# Substitutions in a minibinder against a 2Fe-2S ferredoxin

The target was the 2Fe-2S ferredoxin from *Thermonema*.

Target sequence: MPKLVIENLGGLSVEIQEGKTLLQNIQAAYVDWMHPCGGKGRCTGCKIQIVSGGEQLSPPSPQEQRFMTQGRLRSNERLACQCILTQGELRVLVPHECQLPHLHYHFKK

Starting binder sequence: RERIRRFARRFLRKYPDFFRENPDLRRVFREKMRRLEDDEDAMDELHRRFVGRDRESKEVFYEFQKEWNKFLDQ

In silico complex, binder last:
């Protein structure tokens, strides 16, 4: 079963259901995540920074490509609402500008 | 649309002291909410302006996001 590890939420692990976006799986696991546009790819609030495993993600969506052209999404960043993971382990961190004020972001180790 | 304008006015009234103390954010909020349906960058601009300011602005934006997403589900 595919797996998402959020390194700066203490290494929290989320099991991934095929066919659902990362954001949908994160929400199904009751993990708070910023998503101001409601998961429509119209903002960068749900941004993730890829640590490892990014080659196993679905290709960048048109909305992600638009943000990349604008310089608002780096090549090692994706939008959680636009990503599908079908196999393997994806390791990410939440960039500071996307962190929620009520959560404690920290690395394990 | 008119429902979005009503939502924005209600939200402004919930945080009257904050928006009085931050008139630039009040102006940006009104402008971007007015343009939300035809400006693809409006929500991202609101996100950047509020979360890049200070902790209180970030908290207000988080509350906005929760209420906005609830509004969208109707």
């Amino acid at each position: 079963m595919p797996k998402l590890v959020i390194e700066n939420l203490g290494g929290l692990s989320v099991e991934i259901q095929e066919g659902k976006t990362l954001l949908q799986n994160i929400q199904a696991a009751y993990v708070d995540w910023m998503h101001p546009c409601g998961g429509k790819g119209r903002c960068t609030g749900c941004k993730i920074q890829i640590v490892s495993g990014g080659e196993q993600l679905s290709p960048p969506s048109p909305q992600e490509q638009r943000f990349m052209t604008q310089g608002r999404l780096r090549s090692n960043e994706r939008l959680a609402c636009q990503c599908i993971l079908t196999q393997g382990e994806l390791r990410v961190l939440v960039p500071h500008e996307c962190q929620l004020p009520h959560l404690h972001y920290h690395f394990k180790k | 649309r008119e429902r979005i304008r009503r939502f924005a006015r209600r939200f402004l009234r919930k945080y009257p002291d904050f928006f009085r103390e931050n008139p630039d954010l009040r102006r940006v909020f009104r402008e971007k909410m007015r343009r939300l349906e035809d400006d693809e960058d409006a929500m991202d601009e609101l996100h950047r302006r509020f979360v890049g300011r200070d902790r209180e602005s970030k908290e207000v934006f988080y509350e906005f996001q929760k209420e906005w997403n609830k509004f969208l589900d109707q």

All structures and outcomes described here are computed predictions, unverified by measurement.

## Round 1: Gln65Asn

Gln65Asn, in the binder's fifth helix, scored far below the starting design. Glutamine had rested against target Met34, His35 and Pro36 and hydrogen-bonded to the His35 backbone. Asparagine, one carbon shorter, may have fallen short here, but the variant could not be placed reliably on the target.

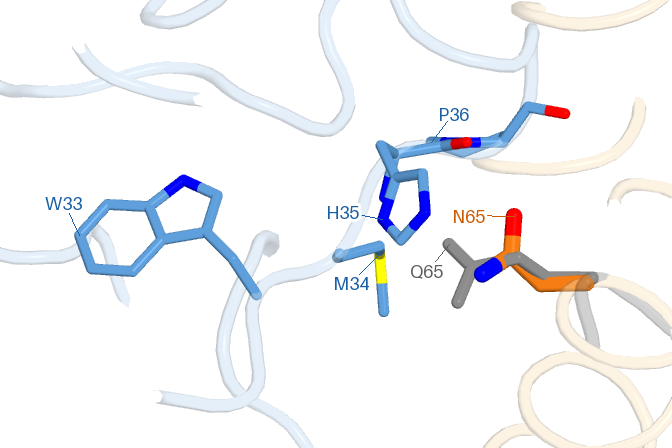
Gln65Asn beside target Met34, His35 and Pro36, with the old side chain gray, the new one orange and target residues blue. Only one of the repeated predictions is pictured each time, with dashes for its possible hydrogen bonds; the discussion ignores those that don't recur across predictions.

## Round 2: Glu40Pro, Tyr62His, Gln65Lys and Asn69Tyr

Together, Glu40Pro, Tyr62His, Gln65Lys and Asn69Tyr ranked far lower than the start. The original residues had supplied a salt bridge to target Arg66, packing against target Leu100 through His102, and hydrogen bonds to the target backbone at His35 and Gly38. No dependable arrangement emerged, and no single substitution could be blamed.

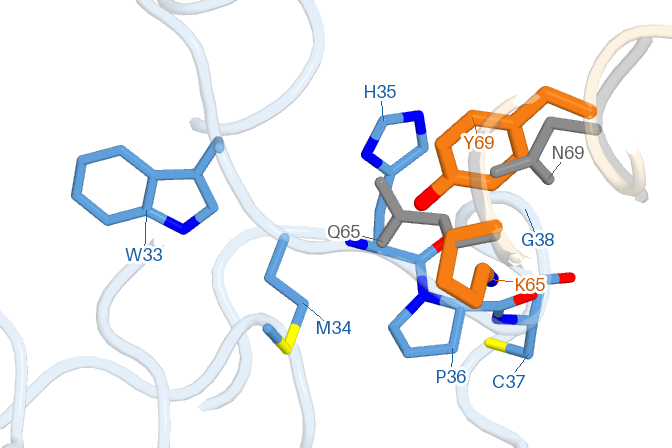
Asn69Tyr and Gln65Lys, overlaid on the earlier pose, near target Trp33 through Gly38.

## Round 3: Glu59Tyr

Glu59Tyr came out level with the start and was not kept. In helix 5, glutamate had leaned on target Pro101, which tyrosine only grazed, and binder Asp44 lost its packing against target Thr44. Neither loss seemed to matter much.

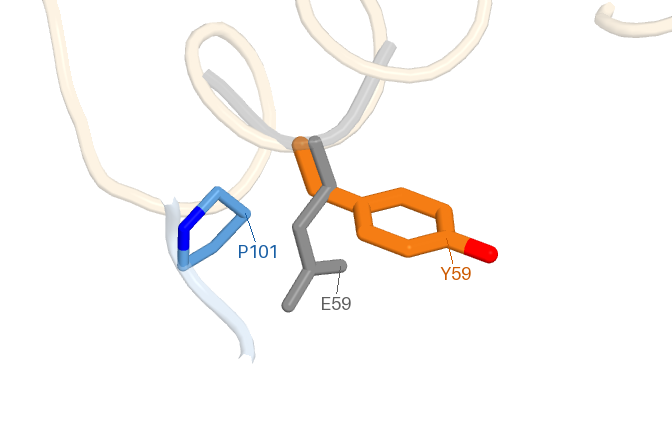
Glu59Tyr beside target Pro101.

## Round 4: Glu40Asp

The ranking held steady with Glu40Asp, so the start remained the best design so far. Shortening this loop residue removed its packing and salt bridge with target Arg66, leaving faint contact there and with target Arg42. That bridge appeared dispensable, perhaps because binder Asp41 also paired with Arg66.

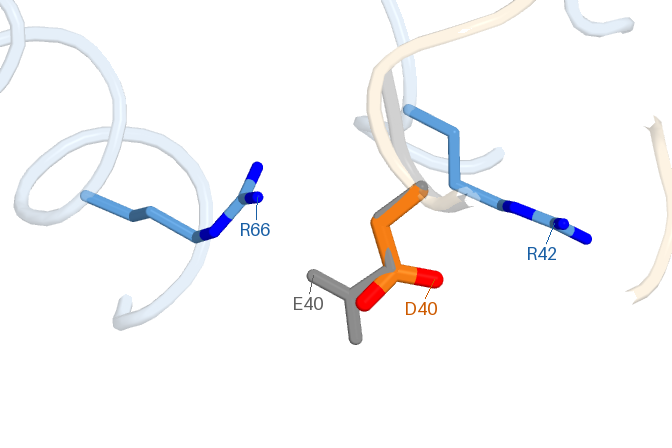
Glu40Asp near target Arg42 and Arg66.

## Round 5: Arg55Met

Arg55Met, in helix 5, scored about the same as the start and was set aside. Arginine's hydrogen bond to the backbone of target Pro101 gave way to methionine packing against that proline, plausibly an even trade.

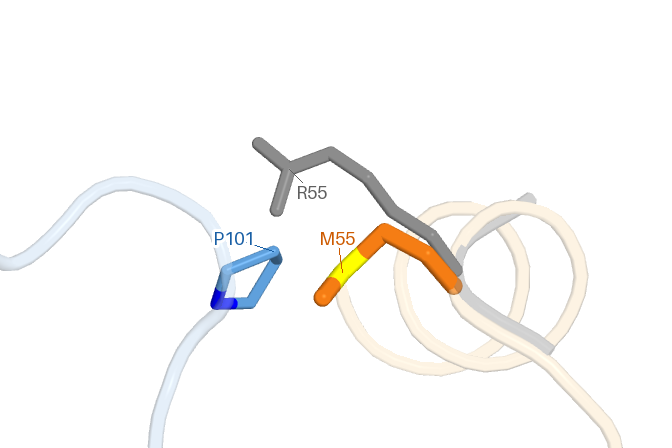
Arg55Met next to target Pro101.

## Round 6: Met43Phe, Lys58Phe, Gln65Met and Asn69Met

Combining Met43Phe, Lys58Phe, Gln65Met and Asn69Met put the design far behind the start in the prediction. Binder Met43 had nestled against target Pro36, Cys37 and Cys43, while the other three had hydrogen-bonded to the target backbone. Nonpolar side chains cannot donate such bonds, which may explain why no trustworthy placement was found, although the effects were not separated.

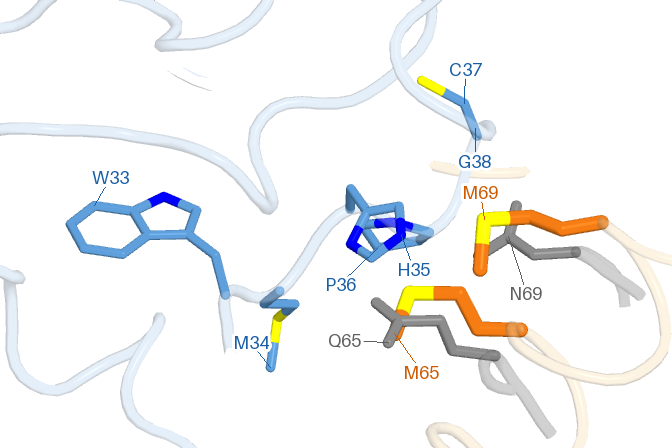
Gln65Met and Asn69Met near target Trp33 through Gly38.

## Round 7: His47Tyr

His47Tyr, in helix 4, roughly tied with the start and was not retained. Like histidine, tyrosine touched target Gly45 and hydrogen-bonded to the backbone of target Glu97. Its larger ring also reached target Met34, Pro36 and Thr44, yet the added contact brought no evident benefit.

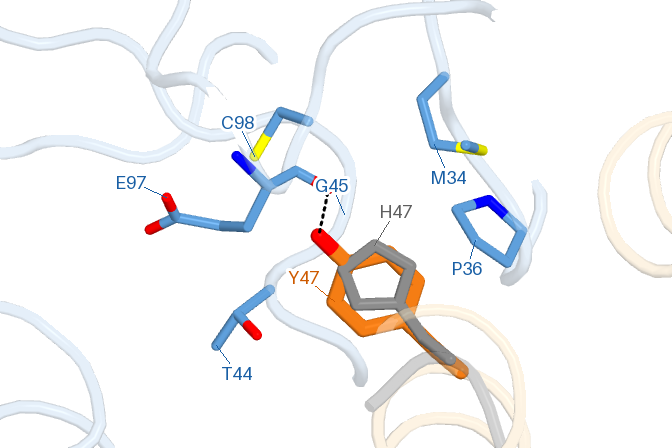
His47Tyr among target Met34, Pro36, Thr44, Gly45 and Glu97.

## Round 8: Lys58Tyr

Lys58Tyr ranked lower than the start. From helix 5, lysine had hydrogen-bonded to the backbone of target His96 and Gln99. Tyrosine bonded to the backbone of target Gln99 and Leu100 and added packing nearby. Lysine's flexible, positively charged tip may have suited these backbone oxygens better than a rigid ring did.

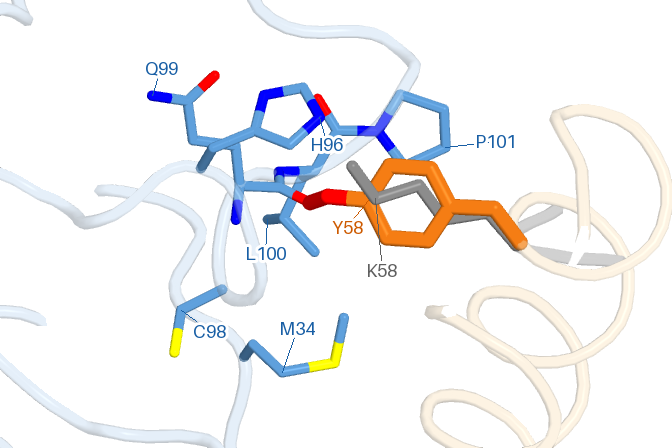
Lys58Tyr beside target His96, Gln99, Leu100 and Pro101.

## Round 9: Glu45Asp

Glu45Asp ranked higher than the start and was carried forward. In helix 4, glutamate had made no consistent contact, whereas aspartate formed a salt bridge with target Arg72. Binder Asp41 also gained packing against that arginine, as did binder Phe61 against target Met34. Since the charge was unchanged, the shorter side chain probably positioned it better.

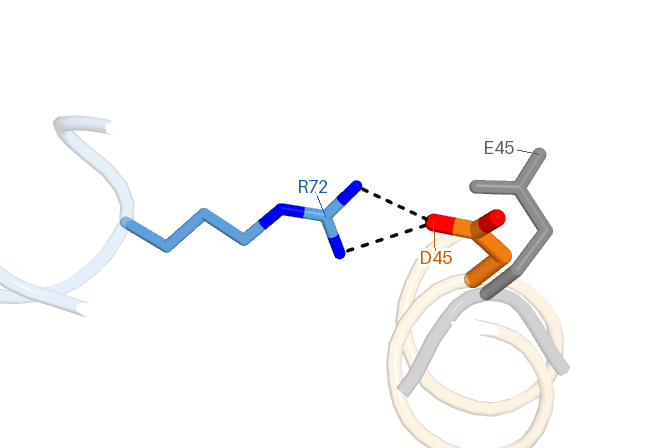
Glu45Asp beside target Arg72.

## Round 10: Asp44His

Asp44His scored below the best design so far. Aspartate, in helix 4, had packed against target Cys43, Thr44 and Phe67, hydrogen-bonded to Thr44's side chain and backbone, and paired with target Arg72. Histidine kept the packing and side-chain bond but lost the backbone bond and salt bridge, suggesting that the carboxylate itself mattered.

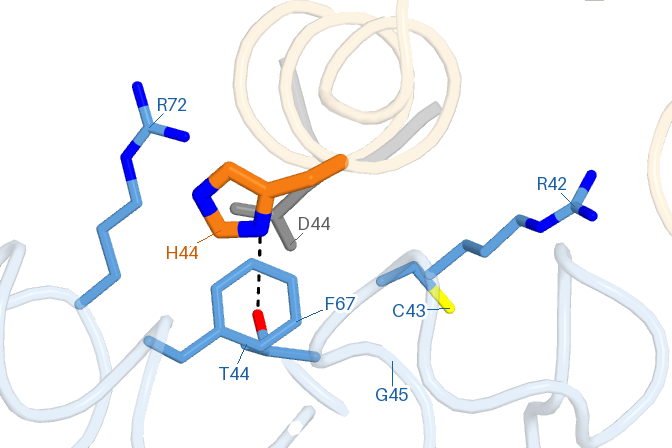
Asp44His among target Cys43, Thr44, Phe67 and Arg72.

## Round 11: Leu36Lys, Glu40Phe, Val51Ile and Glu59Asp

With Leu36Lys, Glu40Phe, Val51Ile and Glu59Asp, the variant came out behind the best design so far. Phenylalanine exchanged the salt bridge to target Arg66 for packing against target Arg42, Arg66 and Phe67. Binder positions 36 and 51 kept similar contacts, Asp59 loosened from target Pro101, and binder Phe61 and Gln65 lost packing against target Met34. Which change was responsible remained unclear.

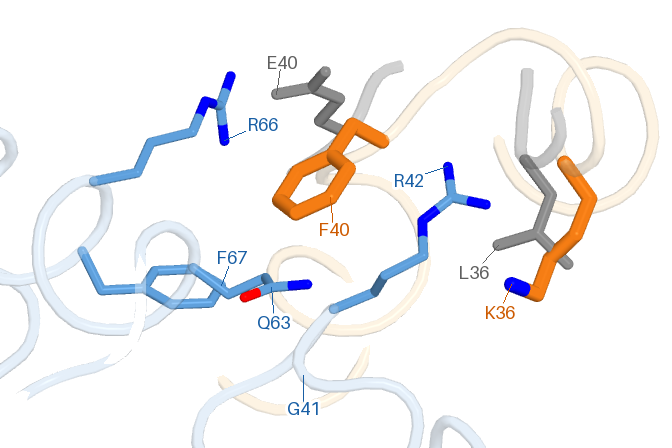
Glu40Phe and Leu36Lys near target Arg42, Arg66 and Phe67.

## Round 12: Tyr62Trp

Tyr62Trp scored above the best design so far and was kept alongside Glu45Asp. Tyrosine, in helix 5, had lain against target Leu100, Pro101 and His102. Tryptophan gave up Pro101 but extended to target Asp32, Trp33 and Met34. Its broader ring system spanned two target loops, which likely outweighed losses elsewhere, including binder His47's bond to the backbone of target Glu97.

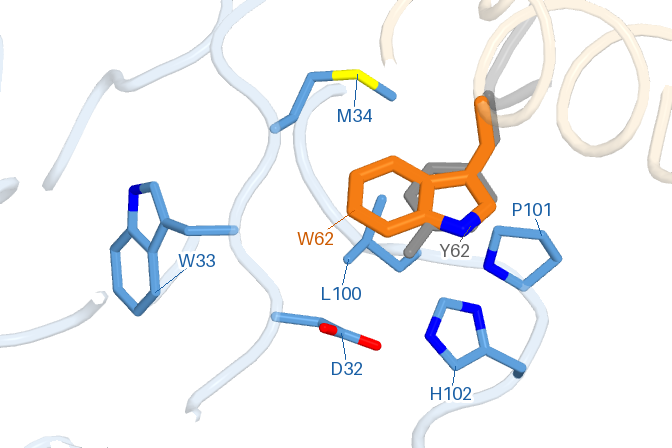
Tyr62Trp with target Asp32 through Met34 and Leu100 through His102.

## Round 13: Phe61Met

Phe61Met left the ranking essentially unchanged and was not adopted. Both side chains reached from helix 5 to target Met34 and Pro36, so this nonpolar patch did not seem to require an aromatic ring.

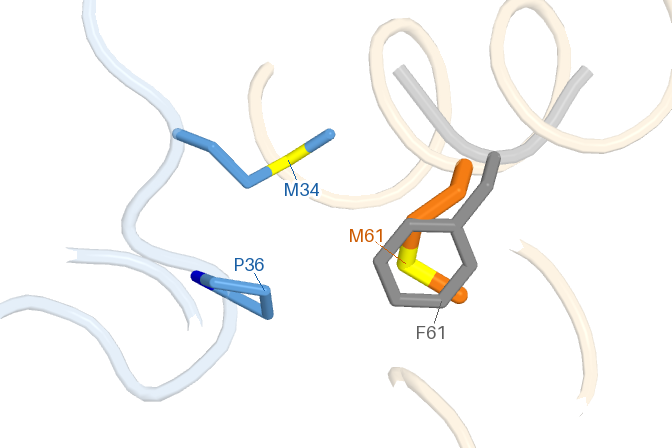
Phe61Met beside target Met34 and Pro36.

## Round 14: Val51Ile

Val51Ile, in helix 4, scored on a par with the best design so far, and valine stayed. Valine had merely brushed target Met34 and Glu97. Isoleucine's extra carbon made firmer contact with Glu97, to no apparent advantage.

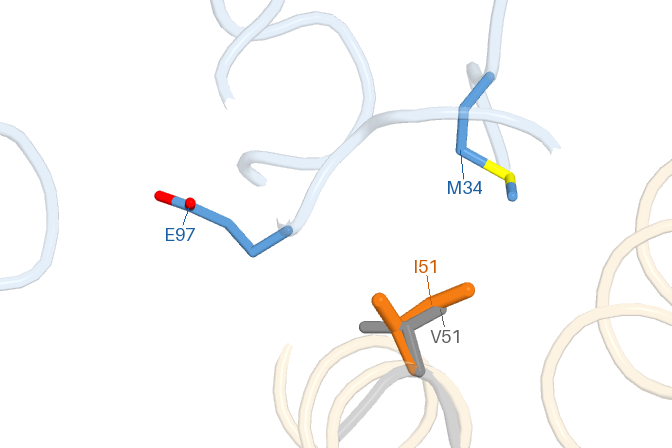
Val51Ile near target Met34 and Glu97.

## Round 15: Asp44Phe, Arg55Glu, Glu59Lys and Leu72Phe

The set of Asp44Phe, Arg55Glu, Glu59Lys and Leu72Phe ranked far lower than the best design so far. Binder Phe44 filled aspartate's site without its hydrogen bonds or salt bridge, and binder Asp45 also lost its bridge to target Arg72, though binder Asp41 gained one. Glu55 lacked arginine's bond to target Pro101, Lys59 still rested on that proline, and Phe72 found no lasting partner. The polar losses were a plausible cause, though not an isolated one.

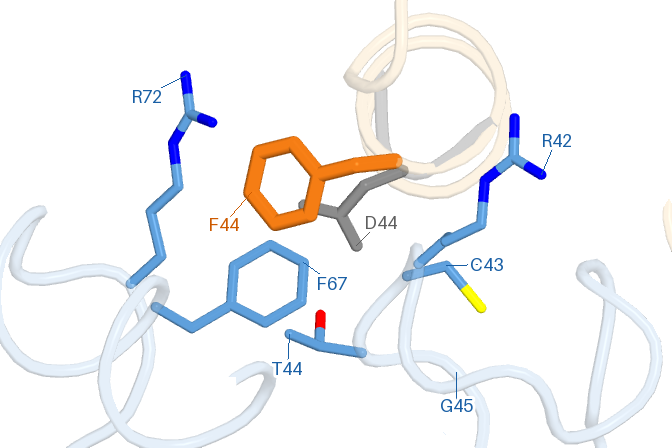
Asp44Phe among target Cys43, Thr44, Phe67 and Arg72.

## Round 16: Asp44Leu, Asp45Phe, Lys58Arg and Glu59Asp

Asp44Leu, Asp45Phe, Lys58Arg and Glu59Asp together scored far below the best design so far. The binder sat differently, with Leu44 against target Met34, Pro36 and Gly45 and the other three new residues making no sustained contact. Removing both aspartates that had paired with target Arg72 may have unseated helix 4, although binder Lys58's hydrogen bonds vanished too.

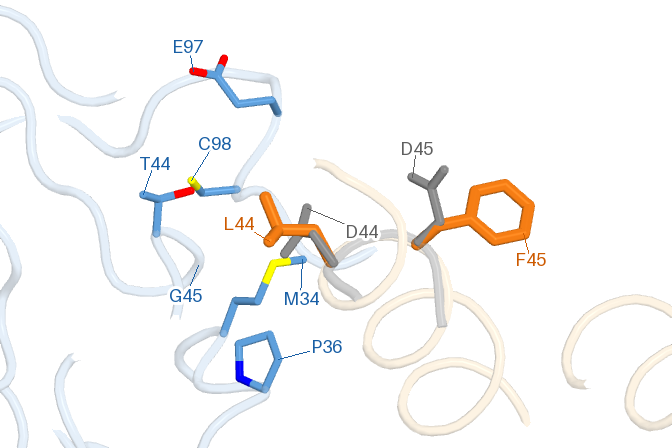
Asp44Leu and Asp45Phe near target Met34, Pro36, Thr44 and Gly45, with the old binder overlaid on the new pose.

## Round 17: Lys14Arg, Glu59Ala, Gln65Asn and Leu72Glu

Lys14Arg, Glu59Ala, Gln65Asn and Leu72Glu together came out ahead of the best design so far, and all were kept. Binder Leu72 had only skimmed target Cys37, whereas glutamate formed a salt bridge with target Lys40. Asn65 preserved glutamine's contacts and added a hydrogen bond to the side chain of target His35, while binder Asn69 gained one to the backbone of target Pro36. Binder Arg14 made no regular contact, and Ala59 scarcely reached target Pro101.

No substitution could be credited alone. Gln65Asn had fared very poorly by itself in round 1, so its effect apparently depended on the surrounding sequence, in a way the contacts did not explain.

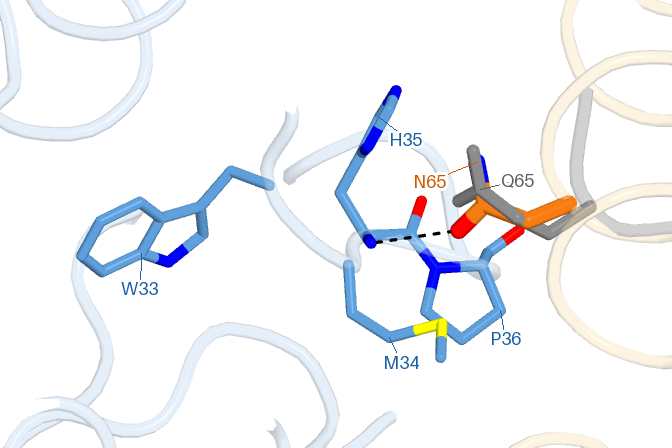
Gln65Asn beside target Trp33, Met34, His35 and Pro36.

## The resulting design

The best design overall carried Lys14Arg, Glu45Asp, Glu59Ala, Tyr62Trp, Gln65Asn and Leu72Glu. It ranked far higher than the start, and its interface was predicted with confidence.

Final binder sequence: RERIRRFARRFLRRYPDFFRENPDLRRVFREKMRRLEDDEDAMDDLHRRFVGRDRESKAVFWEFNKEWNKFEDQ

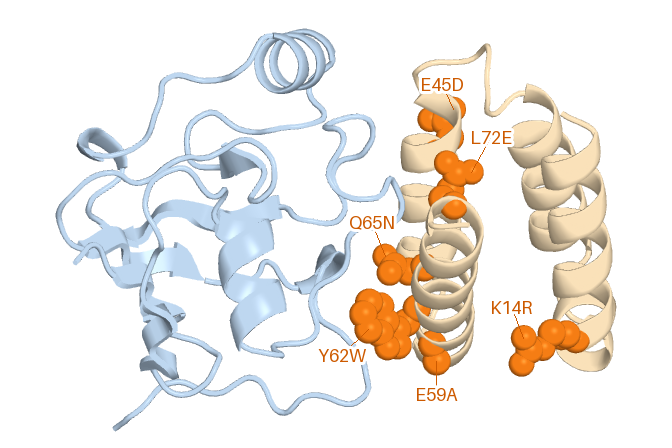
The whole final complex, with the target pale blue, the binder pale orange and side chains that differ from the start as orange spheres.

## What this target wants from a binder

On binder helix 4, the predictions favor short acidic side chains facing target Arg72: Asp45, and Asp44, which also hydrogen-bonds to target Thr44. On helix 5, they favor a broad aromatic, Trp62, bridging the target loops around Met34 and Leu100. Beside it, either phenylalanine or methionine serves at position 61.

The favored design also offers hydrogen-bond donors to the target backbone, through Lys58, Asn65 and Asn69, and sets Glu72 against target Lys40. Support for Asn65 and Glu72 comes only from a combined change, and Asn69 was never varied alone. Binder positions 40, 47, 51, 55 and 59 each tolerated a single substitution without gain.

The predictions argue against replacing Asp44 or Lys58 with rings, or exchanging several polar anchors for nonpolar residues at once. Extra packing alone often brought no advantage, so they favor adding it only while those anchors stay in place.